# Antibody Fv mutations against an Aeromonas KTSC domain-containing protein

The target was a KTSC domain-containing protein from Aeromonas.

Target sequence: MTTENHIEEQGECLCTLAPAGTAGLEGYVEGEKYQYQRMSHDKHGKPYYRMFPSDEWPDYYETCGVSDFNRHFKAVDKESKA

Starting Fv, numbered sequentially along each chain: VH: QVQLVQSGAEVKKPGSSVKVSCKASGGTSDSHGISWVRQAPGQGLEWMGWINLKDGKTNYAQKFQGRVIITADESSNTAYMELNSLKSEDTAVYYCAKLVQEPVYYSGYYYTELFYIWGQGTMVTVSS VL: DIVLTQTPLSLPVSLGDQASISCRSSQSVVRGKNLSLFHWYLQKPGQSPKLLIYKISNRASGVPDRFSGSGSGTDFTLKISRVEAEDLGVYFCSQIAGGYPWTFGAGTKLELK

Co-folded model of the target and the binder:
Amino acid sequence: MTTENHIEEQGECLCTLAPAGTAGLEGYVEGEKYQYQRMSHDKHGKPYYRMFPSDEWPDYYETCGVSDFNRHFKAVDKESKA
Amino acid sequence: QVQLVQSGAEVKKPGSSVKVSCKASGGTSDSHGISWVRQAPGQGLEWMGWINLKDGKTNYAQKFQGRVIITADESSNTAYMELNSLKSEDTAVYYCAKLVQEPVYYSGYYYTELFYIWGQGTMVTVSS
Amino acid sequence: DIVLTQTPLSLPVSLGDQASISCRSSQSVVRGKNLSLFHWYLQKPGQSPKLLIYKISNRASGVPDRFSGSGSGTDFTLKISRVEAEDLGVYFCSQIAGGYPWTFGAGTKLELK
Repeated sequence: MTTENHIEEQGECLCTLAPAGTAGLEGYVEGEKYQYQRMSHDKHGKPYYRMFPSDEWPDYYETCGVSDFNRHFKAVDKESKA
Repeated sequence: QVQLVQSGAEVKKPGSSVKVSCKASGGTSDSHGISWVRQAPGQGLEWMGWINLKDGKTNYAQKFQGRVIITADESSNTAYMELNSLKSEDTAVYYCAKLVQEPVYYSGYYYTELFYIWGQGTMVTVSS
Repeated sequence: DIVLTQTPLSLPVSLGDQASISCRSSQSVVRGKNLSLFHWYLQKPGQSPKLLIYKISNRASGVPDRFSGSGSGTDFTLKISRVEAEDLGVYFCSQIAGGYPWTFGAGTKLELK
């Protein structure tokens, strides 16, 4: 992995299953689309996702692991950052 | 950890302008928003506006629209707040503040630690 | 804009007293599909505000457990179970519930009788 955390992928995803009771994820509605970023690694070397619940507050995001992202969301329009 | 260091105190005359700097250090490439908040002596806190250091996008409080200009120099990780047409009621301590968002993985789940850190403050005195 | 109304504005206490500070918002601070970004700060003389409680009830690092925050919707409370001398200062509530503007309560001065 690189020495700096960076955006590997970003774009729009569809919420396929509302994350009710999933820690760290609040306010996502099944059937709605959201912006997301896949990050290369946290401080433990694991990839994770940033979820943007509001277009009106773009500097706020919530984080989730890869398994939680895959459980609740499906990328529908993505751009790799290379 | 993130630190915010502001420029020094200033004494200004009415009608002039002041530009205060706020340098962020220790932040990551994903930390990007700086707010400016002021506090007149013995008074409460008043949000003036915000800038995204990465793209230069701003939001200003309505009270200050037209008098405040917030800018950024991404290469030095520094935000600036310029307040024009100074009046005596602009005498205040001016703070920058930054939202810290850190991912934390614990016991099988992620959460975000989310709080503001503040610069040390810059006293601006407006008097004849 | 969301207006935050703190009561009382001045709270004289003796050391060891329980203290309670209220903050009421003019509208719900739950935004962005259930977000609650309501915080409490303590400002001591000559210092910048320091985070005390974030997201209604979470104590910031290093904050003693005699501090507790509670509330929901529009009504919020900060409690100090036993006031110590280091707790004196001005307490502010704040919110940024679904975006700007960031707004603050007017402050509550916790001071000795």

All structures and binding effects described here were predicted by computation, not measured.

## Step 1: Light-chain Ala97 to Ser and Pro101 to Arg

These CDR-L3 mutations were computed to be favorable, and the result became the template, the best design so far. The starting Fv could not be placed reliably on the target, but this variant could. Ser97 only grazed target Trp57 and Arg101 had no lasting partner, so any benefit may have come through loop shape.

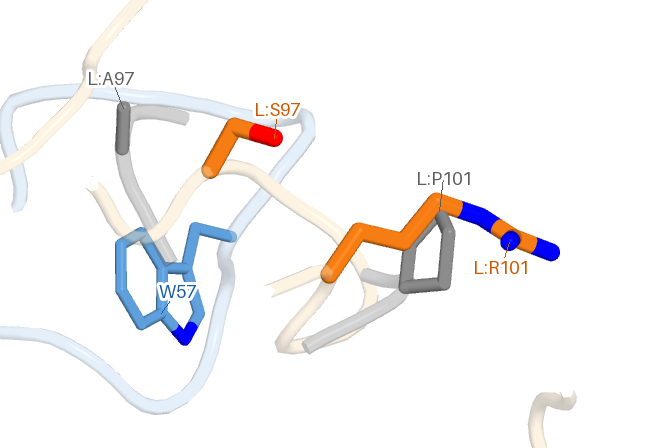
Light-chain Ala97 to Ser and Pro101 to Arg, with old side chains gray, new ones orange and target Trp57 blue. Here and below, any dashes link polar atoms that lie close in one sampled model; the text goes by what most predictions agree on, which may be fewer bonds.

## Step 2: Light-chain Val30 to Gln and Arg31 to Pro

This CDR-L1 pair was computed to be favorable and was kept. Arg31 had formed a salt bridge with target Glu62 and a hydrogen bond to the backbone of target Gly24, whereas Pro31 rested against target Glu26 and Gly27. Position 30 made no stable contact in either form. Elsewhere, heavy-chain Pro103 met target Tyr48 and heavy-chain Thr112 hydrogen-bonded to target Thr63, which may have outweighed the lost salt bridge.

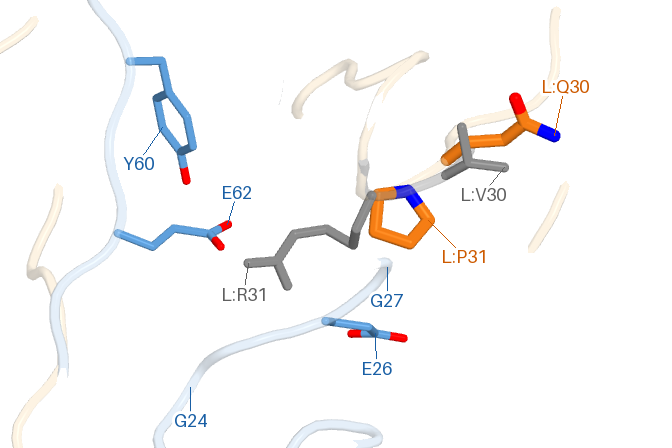
Light-chain Arg31 to Pro and Val30 to Gln, with target Gly24, Glu26, Gly27 and Glu62.

## Step 3: Heavy-chain Ser31 to Pro and Tyr110 to Leu

The computed effect was neutral, and the template stayed. In CDR-H1, proline gave up the serine's hydrogen bond to target Asp59. In CDR-H3, leucine preserved packing against target Tyr48, Thr63 and Cys64 but lost the tyrosine's hydrogen bond to target Asp42. Heavy-chain Tyr105 took over that bond, possibly compensating.

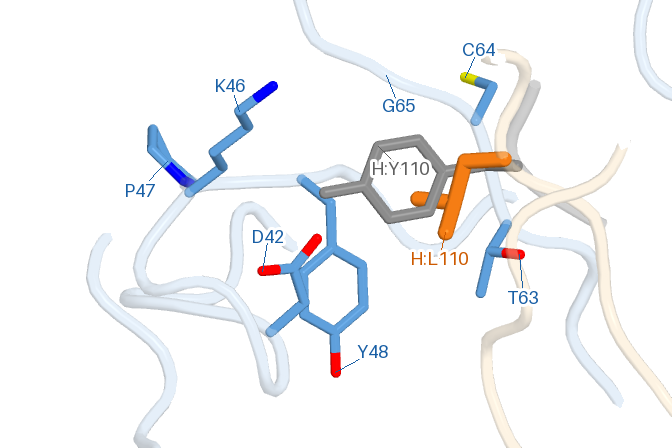
Heavy-chain Tyr110 to Leu, with target Asp42, Tyr48, Thr63 and Cys64.

## Step 4: Light-chain Ile96 to Pro

Proline at this CDR-L3 position was computed to be strongly unfavorable and was dropped. Ile96 had lain against target Trp57, and the variant had no reliable binding mode. Proline probably removed hydrophobic support for the indole ring, distorted the loop, or both.

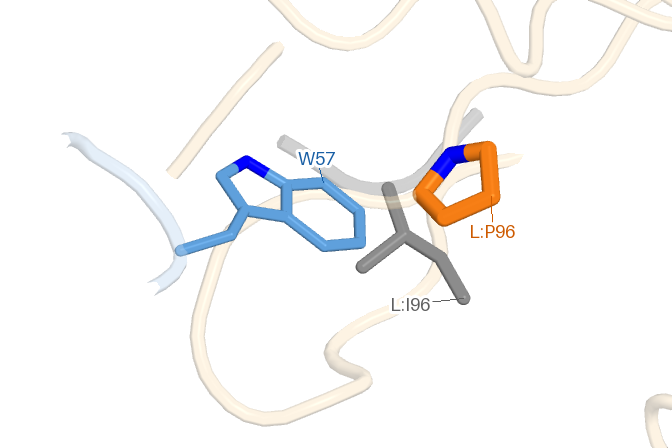
Light-chain Ile96 to Pro, with target Trp57.

## Step 5: Heavy-chain Leu114 to Phe and light-chain Pro31 to Thr

Computed to be unfavorable, this pair was set aside. In CDR-H3, Phe114 packed against target Trp57 and Tyr60, where leucine had only brushed Tyr60. Thr31 left target Glu26 and Gly27 for Trp57 and a hydrogen bond to Glu56. Despite these local gains, heavy-chain Pro103 lost target Tyr48 and heavy-chain Thr112 lost a hydrogen bond to target Thr63, suggesting a costly shift in the overall fit.

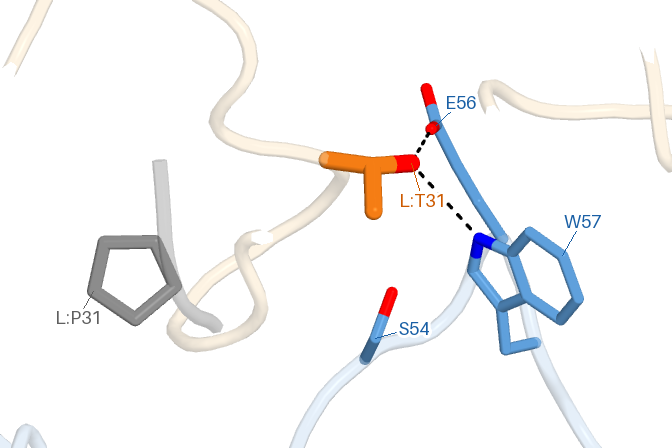
Light-chain Pro31 to Thr, with the old binder overlaid on the new pose beside target Ser54, Glu56 and Trp57.

## Step 6: Heavy-chain Leu99 to Arg and light-chain Lys33 to Phe

The combination was computed to be unfavorable and was not kept. Arg99 in CDR-H3 replaced a marginal contact with a salt bridge to target Asp59 and packing against Tyr60. In CDR-L1, however, Lys33 had lain against target Tyr34 and bonded through its backbone to target Ser54, and phenylalanine did neither. Heavy-chain Gln101 also lost its bond to the backbone of target Tyr61. The new charge pair apparently could not repay these losses.

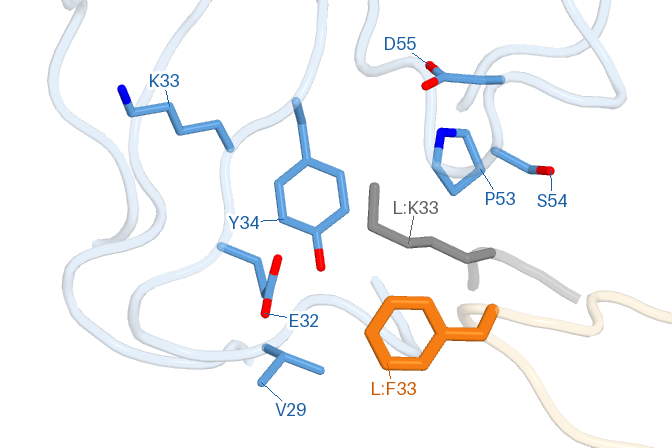
Light-chain Lys33 to Phe, with target Glu32, Tyr34 and Ser54.

## Step 7: Light-chain Gly32 to Leu

This CDR-L1 mutation was computed to be highly unfavorable, leaving the template unchanged. Glycine had sat lightly against target Glu26, Gly27, Pro53 and Ser54, and with leucine no dependable complex emerged. The site probably lacked room for a bulky side chain, or needed glycine's backbone freedom.

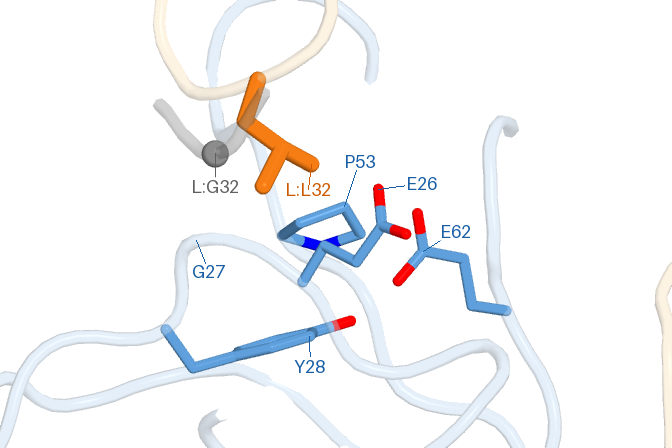
Light-chain Gly32 to Leu, with target Glu26, Gly27 and Pro53.

## Step 8: Heavy-chain Asn52 to His and light-chain Pro31 to Ile

Together these were computed to be unfavorable and were discarded. His52 in CDR-H2 turned a glancing contact with target Asp59 into a hydrogen bond. Ile31, like threonine earlier, left target Glu26 and Gly27 for Trp57, and heavy-chain Pro103 again lost target Tyr48. Light-chain Lys33 lost its bond to target Ser54 and light-chain Leu35 its packing against target Trp57, hinting that proline had helped organize CDR-L1.

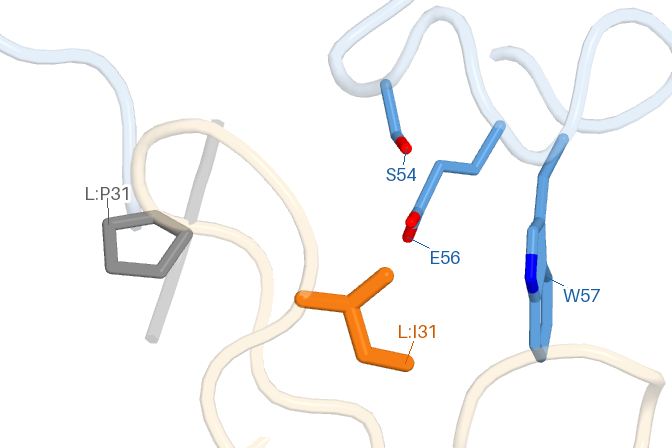
Light-chain Pro31 to Ile, with the old binder overlaid on the new pose beside target Ser54, Glu56 and Trp57.

## Step 9: Heavy-chain Tyr106 to Ser

Shrinking this CDR-H3 residue was computed to be neutral, so the template retained tyrosine. Neither side chain engaged the target consistently, which suggested that the ring contributed little.

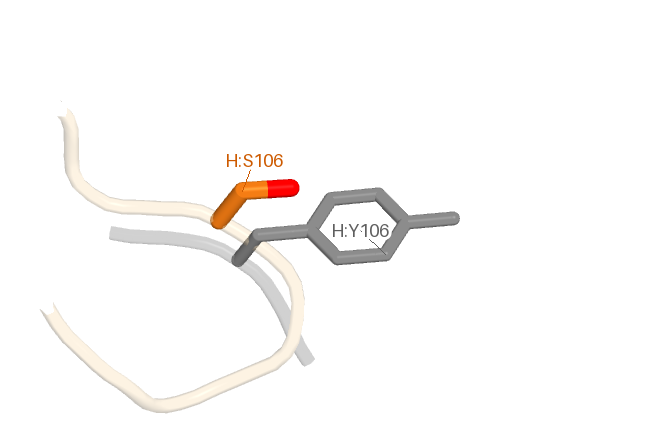
Heavy-chain Tyr106 to Ser, with no target residue near enough to draw.

## Step 10: Light-chain Leu37 to Phe and Ile96 to Asn

These mutations were computed to be strongly unfavorable and were rejected. Leu37 in CDR-L1 had packed against target Trp57 and Tyr60, with Ile96 also against Trp57. The variant could not be docked with confidence. Added bulk or added polarity may have spoiled this hydrophobic cluster, though the two were not separated.

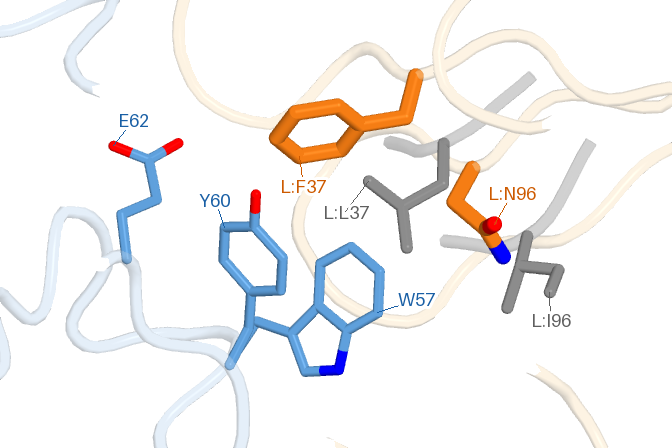
Light-chain Leu37 to Phe and Ile96 to Asn, with target Trp57, Tyr60 and Glu62.

## Step 11: Heavy-chain Ser31 to Ile and Tyr105 to Met

The pair made little computed difference and was not adopted. Ile31 packed against target Asp59 instead of hydrogen-bonding to it, while Met105 in CDR-H3 only skimmed target His44, where tyrosine had packed. Heavy-chain Thr112 lost its bonds to target Thr63, and light-chain Lys55 its salt bridge to target Glu62. The contacts did not explain why these losses were tolerated.

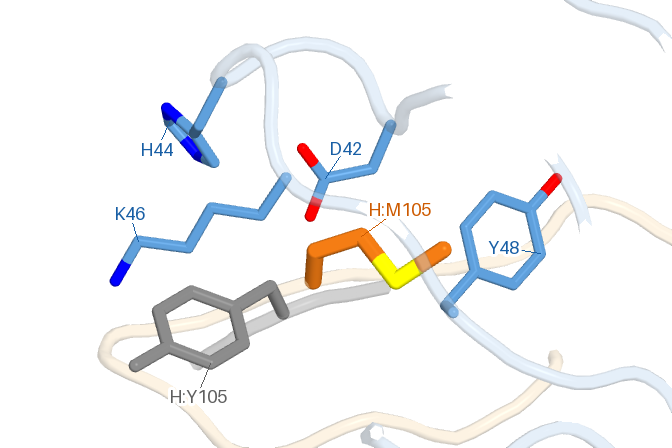
Heavy-chain Tyr105 to Met, with target Asp42 and His44.

## Step 12: Heavy-chain His32 to Tyr and light-chain Asn34 to Asp

This step was computed to be favorable, and both mutations entered the template. In CDR-H1, His32 had scarcely reached target Asp59, whereas Tyr32 bonded to it through its own backbone. The backbone of heavy-chain Gln101 also gained a hydrogen bond to target Tyr61. Position 34 in CDR-L1 had no persistent contact either way. Better seating of the heavy-chain loops was a plausible cause, but neither mutation was tested alone.

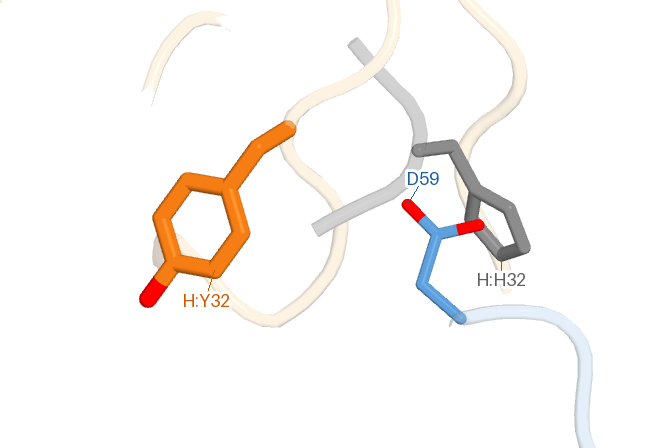
Heavy-chain His32 to Tyr, with the old binder overlaid on the new pose beside target Asp59.

## Step 13: Heavy-chain Ser31 to Thr and light-chain Gly32 to Ile

The variant was computed to be markedly unfavorable and was dropped. It had no trustworthy placement on the target. Ser31 had hydrogen-bonded to target Asp59, but proline and isoleucine there had appeared in neutral variants. Leucine at light-chain 32 had been damaging by itself, so replacing that glycine near target Gly27 and Pro53 was the likelier cause.

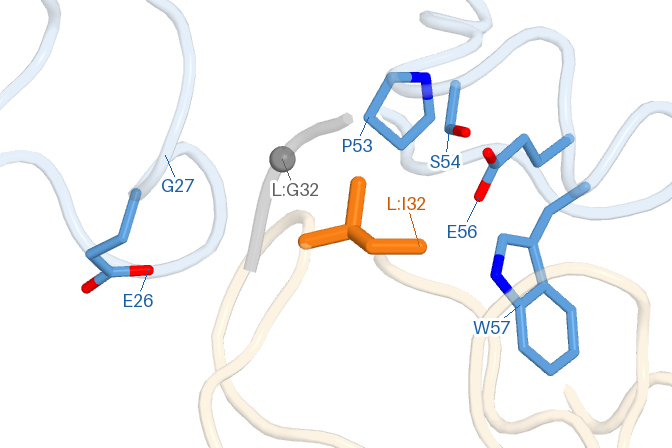
Light-chain Gly32 to Ile, with target Glu26, Gly27, Pro53 and Ser54.

## Step 14: Heavy-chain Gln101 to Trp and light-chain Leu37 to Tyr

Introducing these aromatics was computed to be unfavorable, and the template stood. Gln101 in CDR-H3 had hydrogen-bonded to the backbone of target Asp59 and Tyr61, whereas tryptophan offered only packing. Tyr37 stayed against target Trp57 and Tyr60 and added a bond to Glu62. Although other contacts formed, heavy-chain Pro103 left target Tyr48, and hydrogen bonds from heavy-chain Thr112 and light-chain Tyr100 were lost. Extra packing seemed a poor substitute for the polar network.

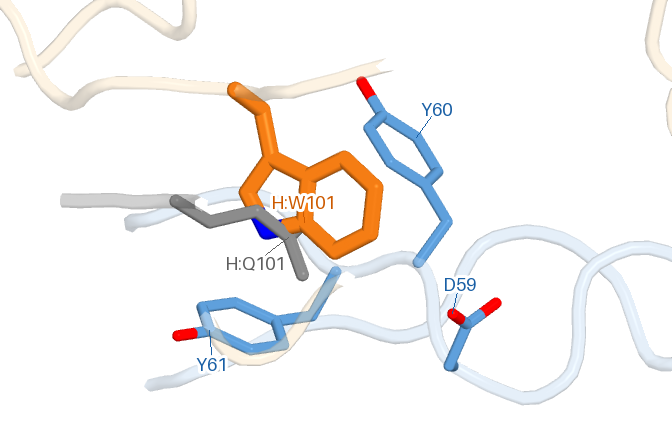
Heavy-chain Gln101 to Trp, with target Asp59, Tyr60 and Tyr61.

## Step 15: Heavy-chain Asp30 to Trp and light-chain Leu35 to Tyr

This pair was computed to be very unfavorable and went no further. Asp30 in CDR-H1 had made a salt bridge with target Arg50 and a hydrogen bond to Tyr61, while tryptophan found no stable partner. Leu35 in CDR-L1 had packed against target Trp57 and Tyr60, but tyrosine turned to Pro53 and Glu62. Heavy-chain Tyr32 and Gln101 also lost backbone hydrogen bonds. Either mutation could have removed an anchor.

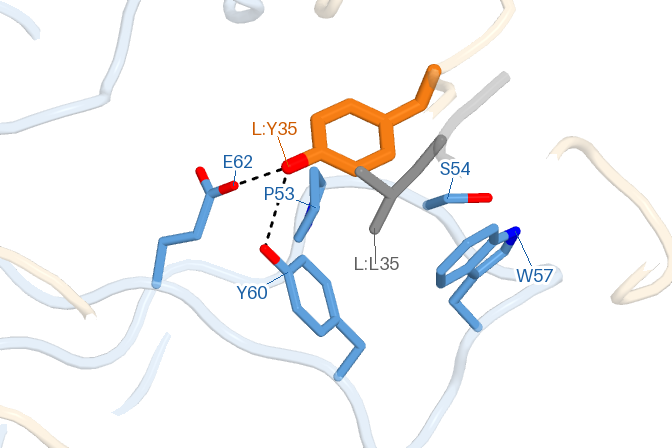
Light-chain Leu35 to Tyr, with target Pro53, Trp57, Tyr60 and Glu62.

## Step 16: Heavy-chain Tyr32 to Asn and light-chain Pro31 to Glu

The result was computed to be unfavorable, so neither mutation was kept. Asn32 lost the backbone bond to target Asp59, and heavy-chain Gln101 lost its backbone bond to target Tyr61, undoing the contact gains of step 12. Heavy-chain Asn52 bonded to Asp59 instead. Glu31 bonded to the backbone of target Gly27 but left target Glu26, perhaps through charge repulsion.

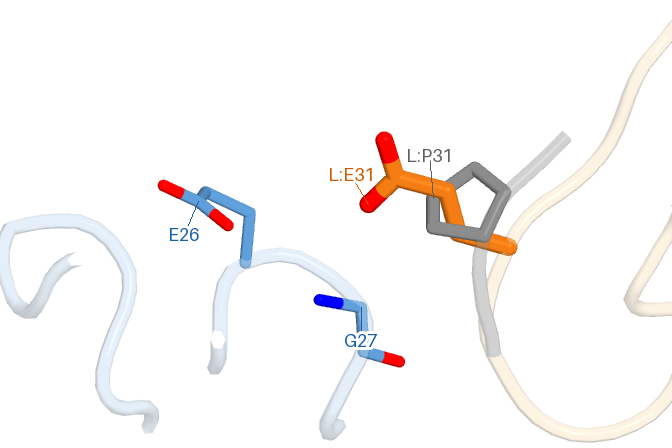
Light-chain Pro31 to Glu, with target Glu26 and Gly27.

## Step 17: Heavy-chain Phe115 to Asp

Aspartate at this CDR-H3 position was computed to be favorable and joined the template. Neither residue held a contact with the target. Heavy-chain Gln101 lost its backbone bond to target Tyr61, and light-chain Lys55 its salt bridge to target Glu62, so the contacts did not account for the gain.

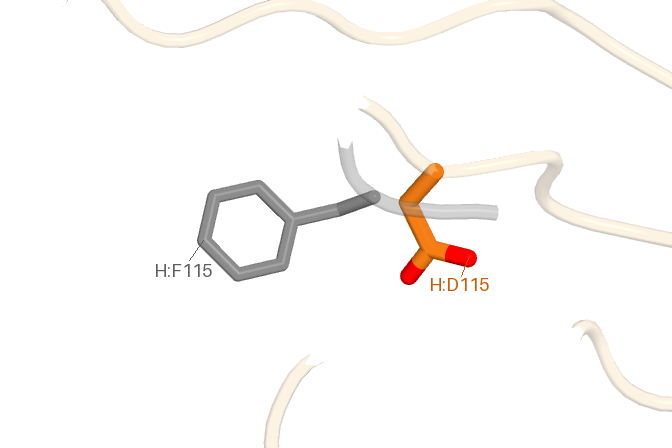
Heavy-chain Phe115 to Asp, with no target residue near enough to draw.

## The resulting design and the target's preferences

The step 17 design was the best overall: VH: QVQLVQSGAEVKKPGSSVKVSCKASGGTSDSYGISWVRQAPGQGLEWMGWINLKDGKTNYAQKFQGRVIITADESSNTAYMELNSLKSEDTAVYYCAKLVQEPVYYSGYYYTELDYIWGQGTMVTVSS VL: DIVLTQTPLSLPVSLGDQASISCRSSQSVQPGKDLSLFHWYLQKPGQSPKLLIYKISNRASGVPDRFSGSGSGTDFTLKISRVEAEDLGVYFCSQISGGYRWTFGAGTKLELK

It carried heavy-chain His32 to Tyr and Phe115 to Asp, with light-chain Val30 to Gln, Arg31 to Pro, Asn34 to Asp, Ala97 to Ser and Pro101 to Arg. It was computed to be far more favorable than the start, with moderate confidence in the predicted interface.

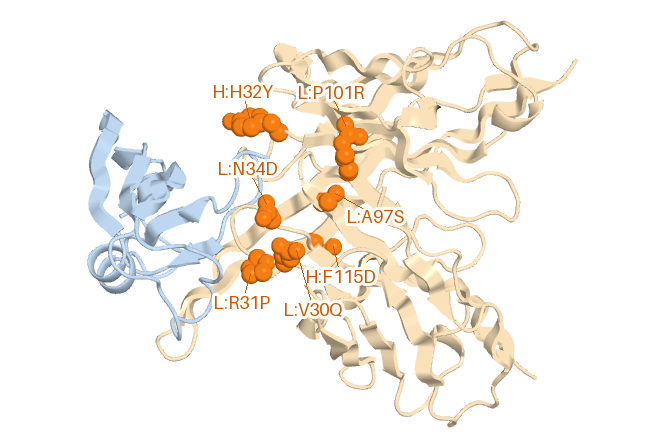
The final complex, with the target pale blue, the binder pale orange and side chains that differ from the start as orange spheres.

The predictions favored aliphatic side chains around target Trp57 and Tyr60, supplied by light-chain Leu35, Leu37 and Ile96 and heavy-chain Leu114, alongside the ring of light-chain Tyr100. In CDR-L1 they favored Pro31 against target Glu26 and Gly27, glycine at 32, and Lys33 reaching target Glu32 and Tyr34.

On the heavy chain, they favored acidic Asp30 opposite target Arg50, backbone bonds from Tyr32 and Gly33 to target Asp59, and the Gln101 amide against the target backbone at Asp59 and Tyr61. Heavy-chain Pro103, Tyr110 and Thr112 covered the patch around target Tyr48 and Thr63, while heavy-chain positions 31, 105, 106 and 110 tolerated some change.

The predictions disfavored variants with bulk at light-chain 32, proline or asparagine at light-chain 96, replacements for light-chain Pro31, or aromatics in place of the interface leucines and polar anchors, although most of this evidence came from paired mutations. New local contacts often came with losses elsewhere, and several retained mutations made no direct contact, so the predictions appeared to reward the fit of whole loops over any single added bond.